The surface this antibody Fv covers on a bacterial acyl carrier protein is mostly helical, with small and hydrophobic residues in the middle and charged ones around the rim. Every structure and binding effect here is computed, not measured.

Target: MDAQTLHDKLTGVFRAVFGSDTLTVTDATTAADVEGWDSLAQINLVVGAEEAFAVRFAVAEIRALKDVGGFKALIATKIQAAGR

Starting Fv: VH: QVQLQQSDAELVKPGASVKISCKASGYALITNLLHWVKQKPEQGLEWIGYIKPHRGKTKYNEKFKGKATLTADKSSSTAYMQLNSLTSEDSAVYFCKMHFGPYWGQGTTLTVSS VL: DIVMTQSQKFMSTSLGNRVSVTCKASQNVLDFLAWFQQKPGQSPKTLIYSASNRASGVPDRFTGSGSGTDFTLTINNVQSEDLAEYFCQQYNSLRLTFGGGTKLEIK

Co-folded model of the target and the binder:
């Protein structure tokens, strides 16, 4: 999966979690940059990403996430590990 | 596994209002975005709107503004759709549906008859 | 609105055959595409999500393919219980839109 497609799909997950058709994110985006990104929203982002990308994340991997760029890198790693 | 249990079928008169419920198992209501969908016999599906139950954020198909009102009660894990000023055109099966995952309610049949 | 078009309203086949139901989106929906089955008087049952992922409990004779704007649901080895209507649905936009449906008949 190329980087732009991954970014666009992850943006779709963010839009659904935050209920916004217009929300955009960048690699540098953090929880502080998005209104309502609390621990529940974090769980919803993880679940949504697992569904959208057909991957699973470990708890330690989720706790280590700092920004959207890190989340994209983790997703890319999981996709590659599944031979896709 | 998420389960969505809707309220029973309704038979009502024109001009009345009805409130259809959709109860979600566990924490599923606050971890997802919930859609409502209308289906008339032998017709396709129409999107009514969604609710983000945690904060009550809603969005409606313009066709259903003023007709439908979406609410949620987090403490009971239940979402509601109220339909007002009912006419025969509102006779349909109404479904709740989670945005992520394969989860549909069983449907609530509404019959508006004089 | 993202318009979802299923050009075949009816399809007819025999038991054991392969059929393909097509769906075209008016704009790119990535892989945010689901297929669901509906039998008369029943609630929808999701078969495929994310364009190609089978939902839990769905037989492997159901496969989904495509991305972007062109999508296909393939039913291999059609069984009598596959008599139903099949719909595509996009969820790339939070305003959900649905295909008009394809009724599968078994002769």

Numbering is sequential along each chain. Binder residues are marked HC (heavy) or LC (light), and unmarked residues are the target's. Each mutant is built on and compared with the incumbent, the best design so far.

With HC Arg55→Phe/HC His99→Lys adopted, the Fv is predicted to bind more loosely. HC Lys99 keeps the histidine's Ala16 contact, but position 55 in CDR-H2 trades a salt bridge with Asp38 for packing against Phe18 and Gly36. Burying a charge beside nonpolar Ala16 may be part of the cost.

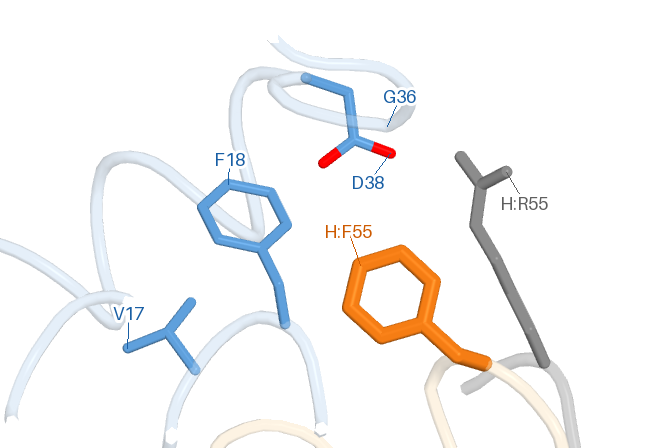
HC Arg55→Phe near Phe18, Gly36 and Asp38, with the old side chain gray, the new one orange and target residues blue. Here and below, any dashes link polar atoms that lie close in one sampled model; some don't hold up in repeat predictions, and the text doesn't count them.

For HC His99→Ile/HC Gly101→Lys/LC Asp31→Tyr, predicted affinity decreases sharply. The edits remove a histidine that rests on Ala16 and an aspartate paired with Lys9. The complex cannot be modelled reliably, so there are no new contacts to interpret.

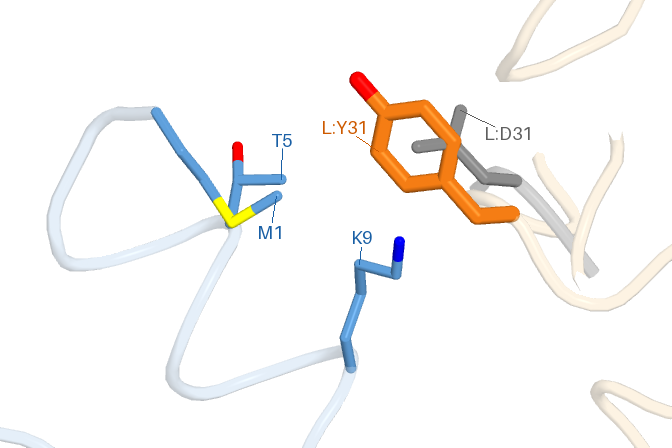
LC Asp31→Tyr with Thr5 and Lys9.

HC Lys52→Leu/LC Asn92→Tyr is modelled as an affinity-enhancing change and becomes the incumbent. Position 52 gives up a hydrogen bond to the Val17 backbone and settles against Phe18, as does HC Arg55, which leaves Asp38. LC Tyr92 only grazes Arg15. Leucine plausibly suits this greasy patch better than lysine, though neither edit is tested alone.

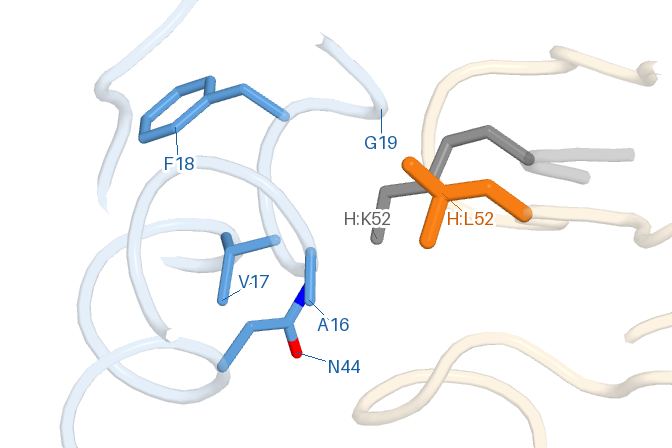
HC Lys52→Leu beside Val17 and Phe18.

On this prediction, HC Tyr103→Asp/LC Leu30→Trp/LC Leu94→Ile would make binding much weaker. The tryptophan extends from Asp8 to Thr5 and Lys9, while the isoleucine loses Arg15 and picks up Ser20. HC Asp103 puts an acid where tyrosine brushed Glu51, which may be unfavorable despite new contacts to Glu51 elsewhere.

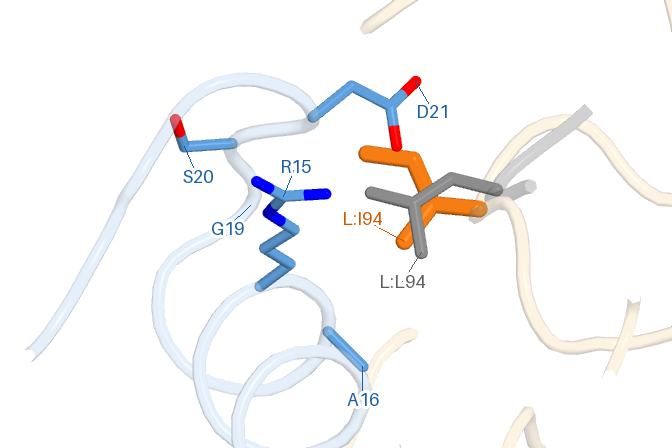
LC Leu94→Ile along the stretch from Arg15 to Asp21.

Once HC Thr31→Ile/HC Tyr50→Phe/LC Tyr91→Arg is adopted, the modelled Fv binds more tightly, and all three edits carry forward. LC Arg91 in CDR-L3 forms a salt bridge with Glu51 where tyrosine had no lasting contact. HC Phe50 sits more closely on Gly19, and position 31 still just skims Asn44. The HC Gly101 backbone and LC Tyr49 also engage Glu51, so surrounding that acid is a likely source of the gain.

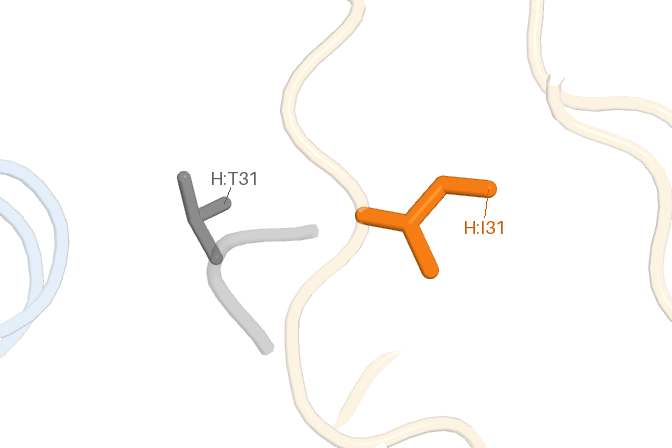
HC Thr31→Ile, with the old binder laid onto the new pose and no target residue close enough to draw.

The predicted affinity of HC Ile30→Thr/HC Arg55→Asn is about maintained, and the incumbent stays. The shorter asparagine lets go of Phe18 and the Glu35 backbone, while the previously idle position 30 gains a backbone hydrogen bond to Asn44. These effects may cancel, or both may be minor.

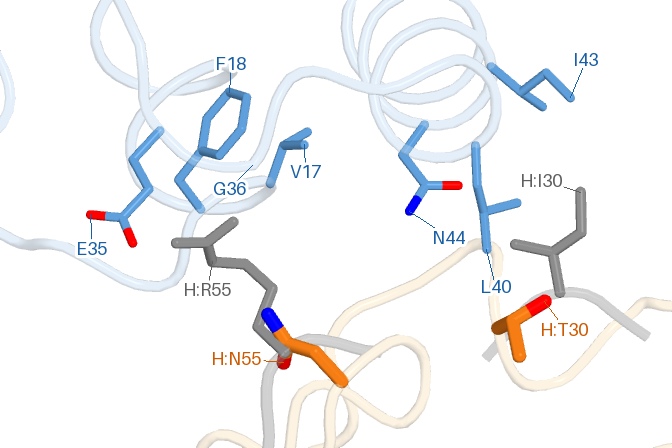
HC Arg55→Asn and HC Ile30→Thr with Phe18, Glu35 and Asn44.

HC Leu52→Trp/HC Gly101→Asn comes out as affinity-reducing in the model. Position 101 keeps its backbone bond to Glu51. The tryptophan covers Val17 as well as Phe18, but HC Arg55 loses Phe18, suggesting that the large ring crowds its neighbor.

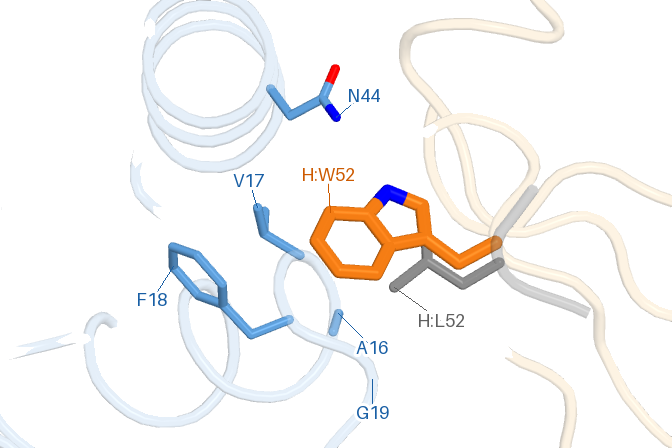
HC Leu52→Trp against Val17 and Phe18.

HC Phe100→Tyr/LC Asp31→Val/LC Tyr49→Pro would make computed binding far weaker. The new hydroxyl in CDR-H3 bonds to the Gly12 and Val13 backbone, and the ring leaves Val17, Gly48 and Glu51. Valine touches Lys9 but cannot pair with its charge, and the framework proline loses Glu51. Any of these losses could matter.

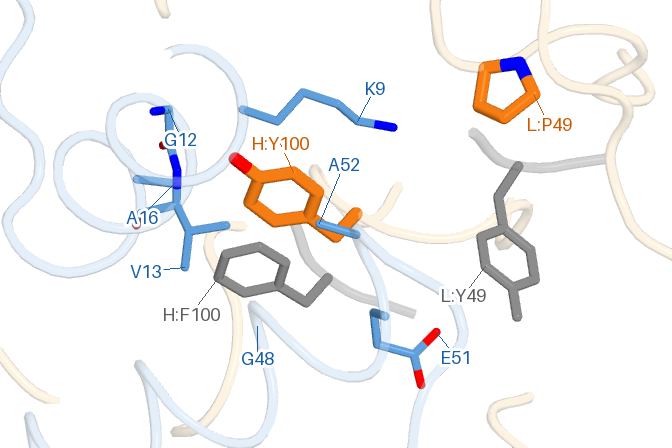
HC Phe100→Tyr and LC Tyr49→Pro with Gly12, Val13 and Glu51.

With HC Phe50→Tyr/HC Phe100→Leu/LC Asn53→Tyr, the Fv is expected to bind much more loosely. The tyrosines add hydrogen bonds, from HC 50 to the Gly19 backbone and from LC 53 to Arg84. However, HC Leu100 hardly reaches Gly48 and Glu51 and abandons Ala16 and Val17, probably leaving the center underfilled.

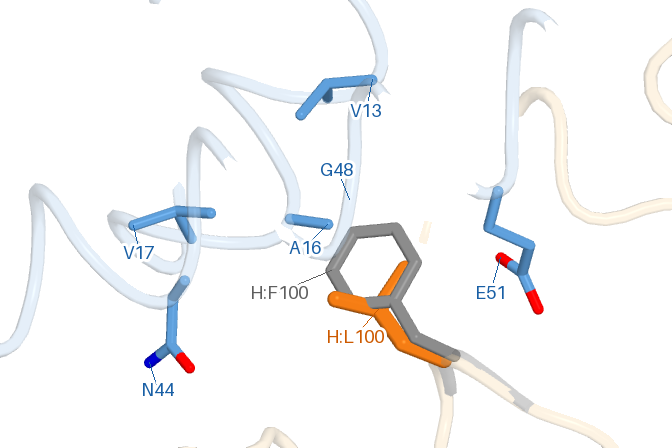
HC Phe100→Leu among Ala16, Val17, Gly48 and Glu51.

The modelled affinity of HC Leu52→Phe/HC Arg55→Leu/HC Lys59→Thr decreases. HC Phe52 adds Val17, HC Leu55 keeps Phe18 but drops the Glu35 backbone bond, and position 59 stays out of contact. HC Lys57 also loses its bond to Gly19, so the loop may be trading polar contacts for packing that does not repay them.

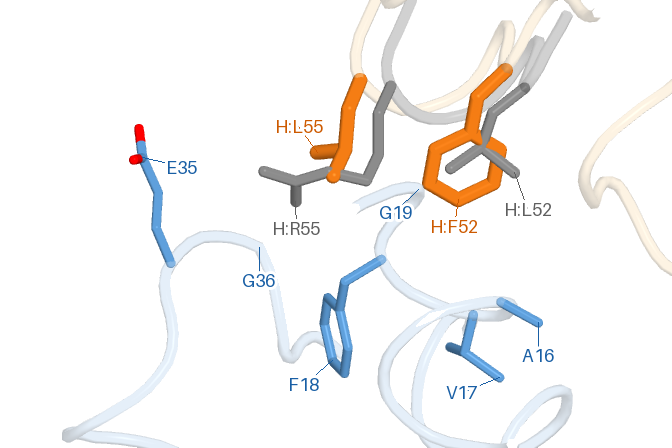
HC Arg55→Leu and HC Leu52→Phe with Val17, Phe18 and Glu35.

HC Leu52→Phe/HC Lys57→Tyr is predicted to be a strongly affinity-reducing change. Here the phenylalanine moves off Phe18 onto Val17, and the tyrosine lies on Gly19 without the lysine's hydrogen bond. Two new rings may fit this short stretch poorly.

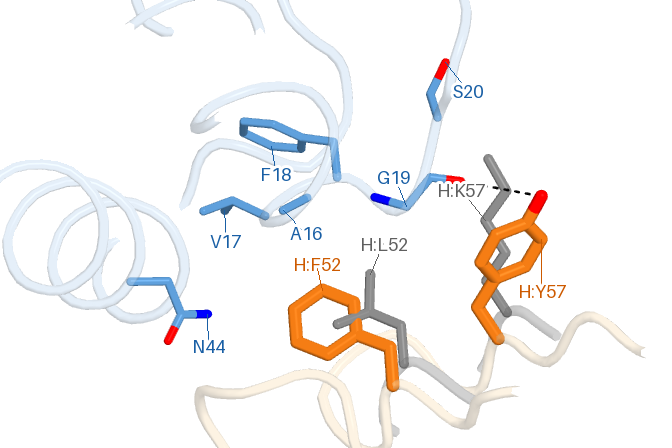
HC Leu52→Phe and HC Lys57→Tyr beside Val17, Phe18 and Gly19.

By this calculation, HC Leu33→Val/HC Lys57→Gly/HC Phe100→Ile would weaken binding. Valine retains Ala16, but glycine loses Gly19, and isoleucine holds only Gly48 and Glu51. HC Leu52 also slips from Phe18 to Gly19. Shrinking three side chains probably sacrifices too much packing.

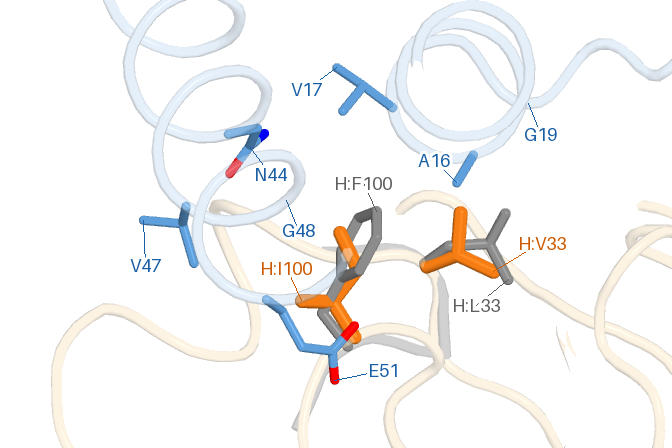
HC Phe100→Ile and HC Leu33→Val with Ala16, Gly48 and Glu51.

After HC Gly101→Tyr/LC Ser50→Pro/LC Leu94→Asp, the Fv is predicted to bind more loosely. The tyrosine adds Val47 and keeps the Glu51 backbone bond, and the proline is as peripheral as the serine. The likeliest problem is LC Asp94, which replaces packing on Ala16 and Gly19 through Asp21 with a negative charge next to Asp21.

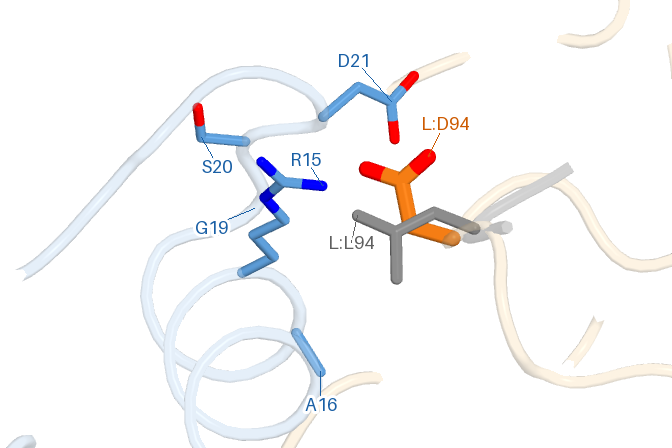
LC Leu94→Asp near Ala16, Gly19 and Asp21.

For LC Tyr49→Phe/LC Arg91→Ser, computed affinity falls. The ring at 49 still rests on Glu51 without its hydroxyl, but serine cannot replace the arginine's salt bridge. That points to the lost charge pair, even though HC Lys59 regains one with Asp21.

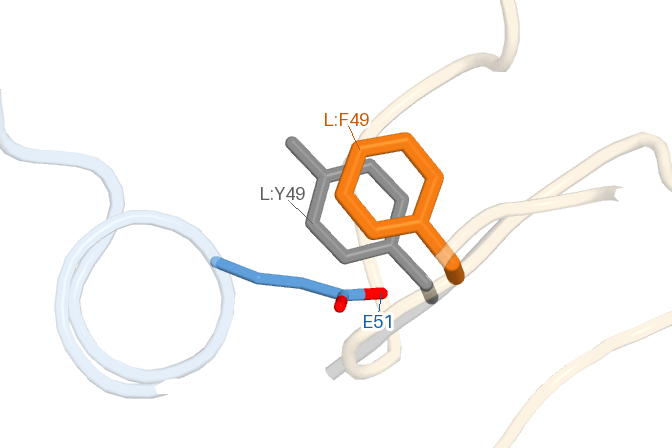
LC Tyr49→Phe next to Glu51.

HC Ile30→Ala/HC Lys57→Thr/HC Phe100→Arg is roughly affinity-neutral in the model and is not carried forward. The alanine only brushes Leu40, and the threonine keeps little of the Gly19 contact. HC Arg100 leaves Ala16, Val17 and Gly48 to lie along Val47 and Glu51. A long, positive side chain near that acid might compensate, although no salt bridge appears.

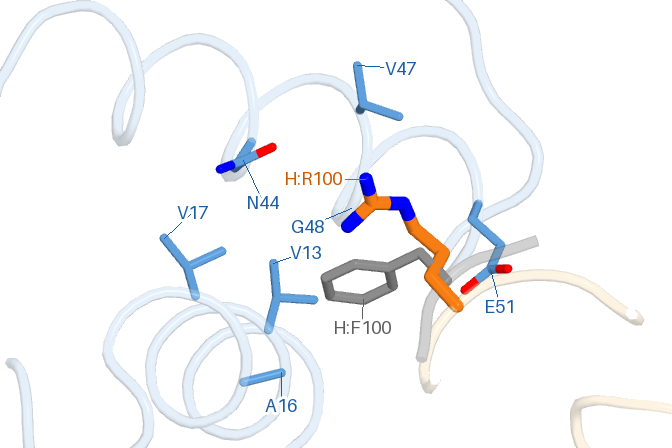
HC Phe100→Arg with Ala16, Val47 and Glu51.

On this prediction, HC Phe50→Trp/LC Leu30→Ile would leave binding about the same, so the incumbent holds. Tryptophan covers Gly19 as phenylalanine does, and isoleucine keeps Asp8. Both sites seem to tolerate a similar side chain.

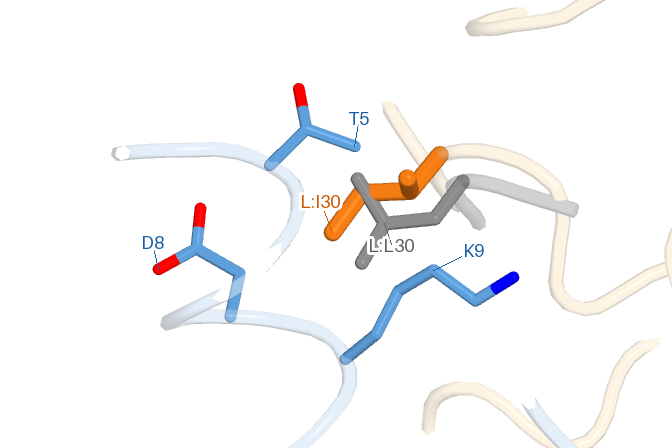
LC Leu30→Ile beside Asp8.

With LC Phe32→Tyr/LC Leu94→Phe in place, the modelled Fv binds far more loosely. The tyrosine gains a bond to the Lys9 backbone but loses Gly12. The phenylalanine loses Ala16 and the backbone bond to Asp21. Both larger side chains appear to sit less snugly on the helix.

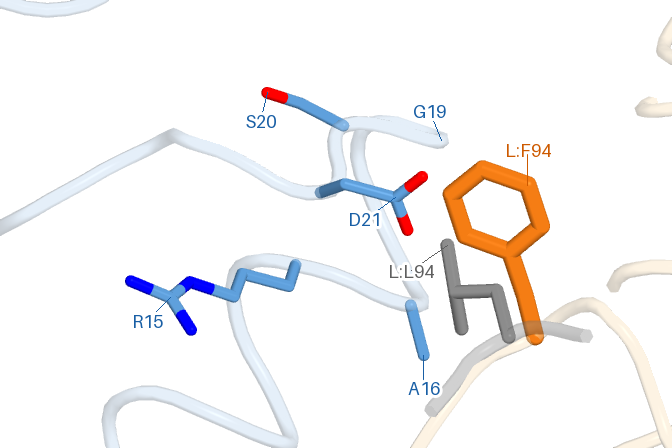
LC Leu94→Phe with Ala16, Gly19 and Asp21.

The best design overall is therefore the fifth mutant, which carries HC Thr31→Ile/HC Tyr50→Phe/HC Lys52→Leu/LC Tyr91→Arg/LC Asn92→Tyr. It is predicted to bind far better than the starting Fv, with a confidently modelled interface.

Final Fv: VH: QVQLQQSDAELVKPGASVKISCKASGYALIINLLHWVKQKPEQGLEWIGFILPHRGKTKYNEKFKGKATLTADKSSSTAYMQLNSLTSEDSAVYFCKMHFGPYWGQGTTLTVSS VL: DIVMTQSQKFMSTSLGNRVSVTCKASQNVLDFLAWFQQKPGQSPKTLIYSASNRASGVPDRFTGSGSGTDFTLTINNVQSEDLAEYFCQQRYSLRLTFGGGTKLEIK

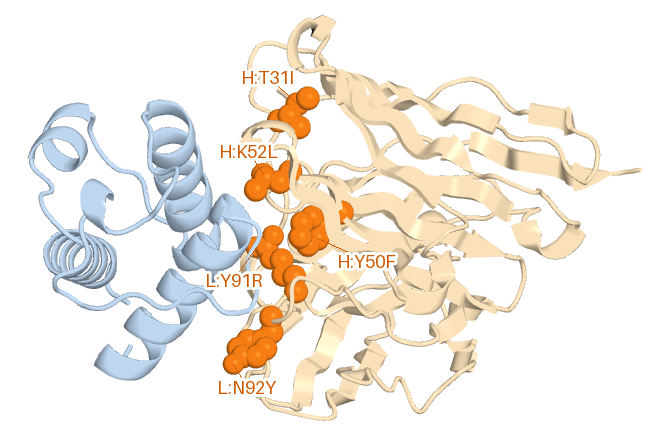
The final complex, with the target pale blue, the binder pale orange and side chains that differ from the start shown as orange spheres.

Since every mutant combines edits, the preferences at single positions are inferences. The predictions favor hydrophobic cover from Ala16 to Gly19: leucine at HC 33, HC 52 and LC 94, phenylalanine or tryptophan at HC 50, and phenylalanine at HC 100 spanning across to Gly48 and Glu51. Arginine is the only replacement at HC 100 seen without a predicted loss. At the rim, they favor complementary charges, with LC Arg91 on Glu51 and LC Asp31 on Lys9, supported by a ring at LC 49, glycine at HC 101 and phenylalanine at LC 32 over Gly12. HC 30 seems permissive, and HC 55 and HC 57 can take a small polar residue.

They disfavor aromatics at HC 52, smaller aliphatics or tyrosine at HC 100, nonpolar residues at HC 55, and replacing LC Leu94, including with an acid facing Asp21. An added hydrogen bond is a poor trade when it comes with lost central packing.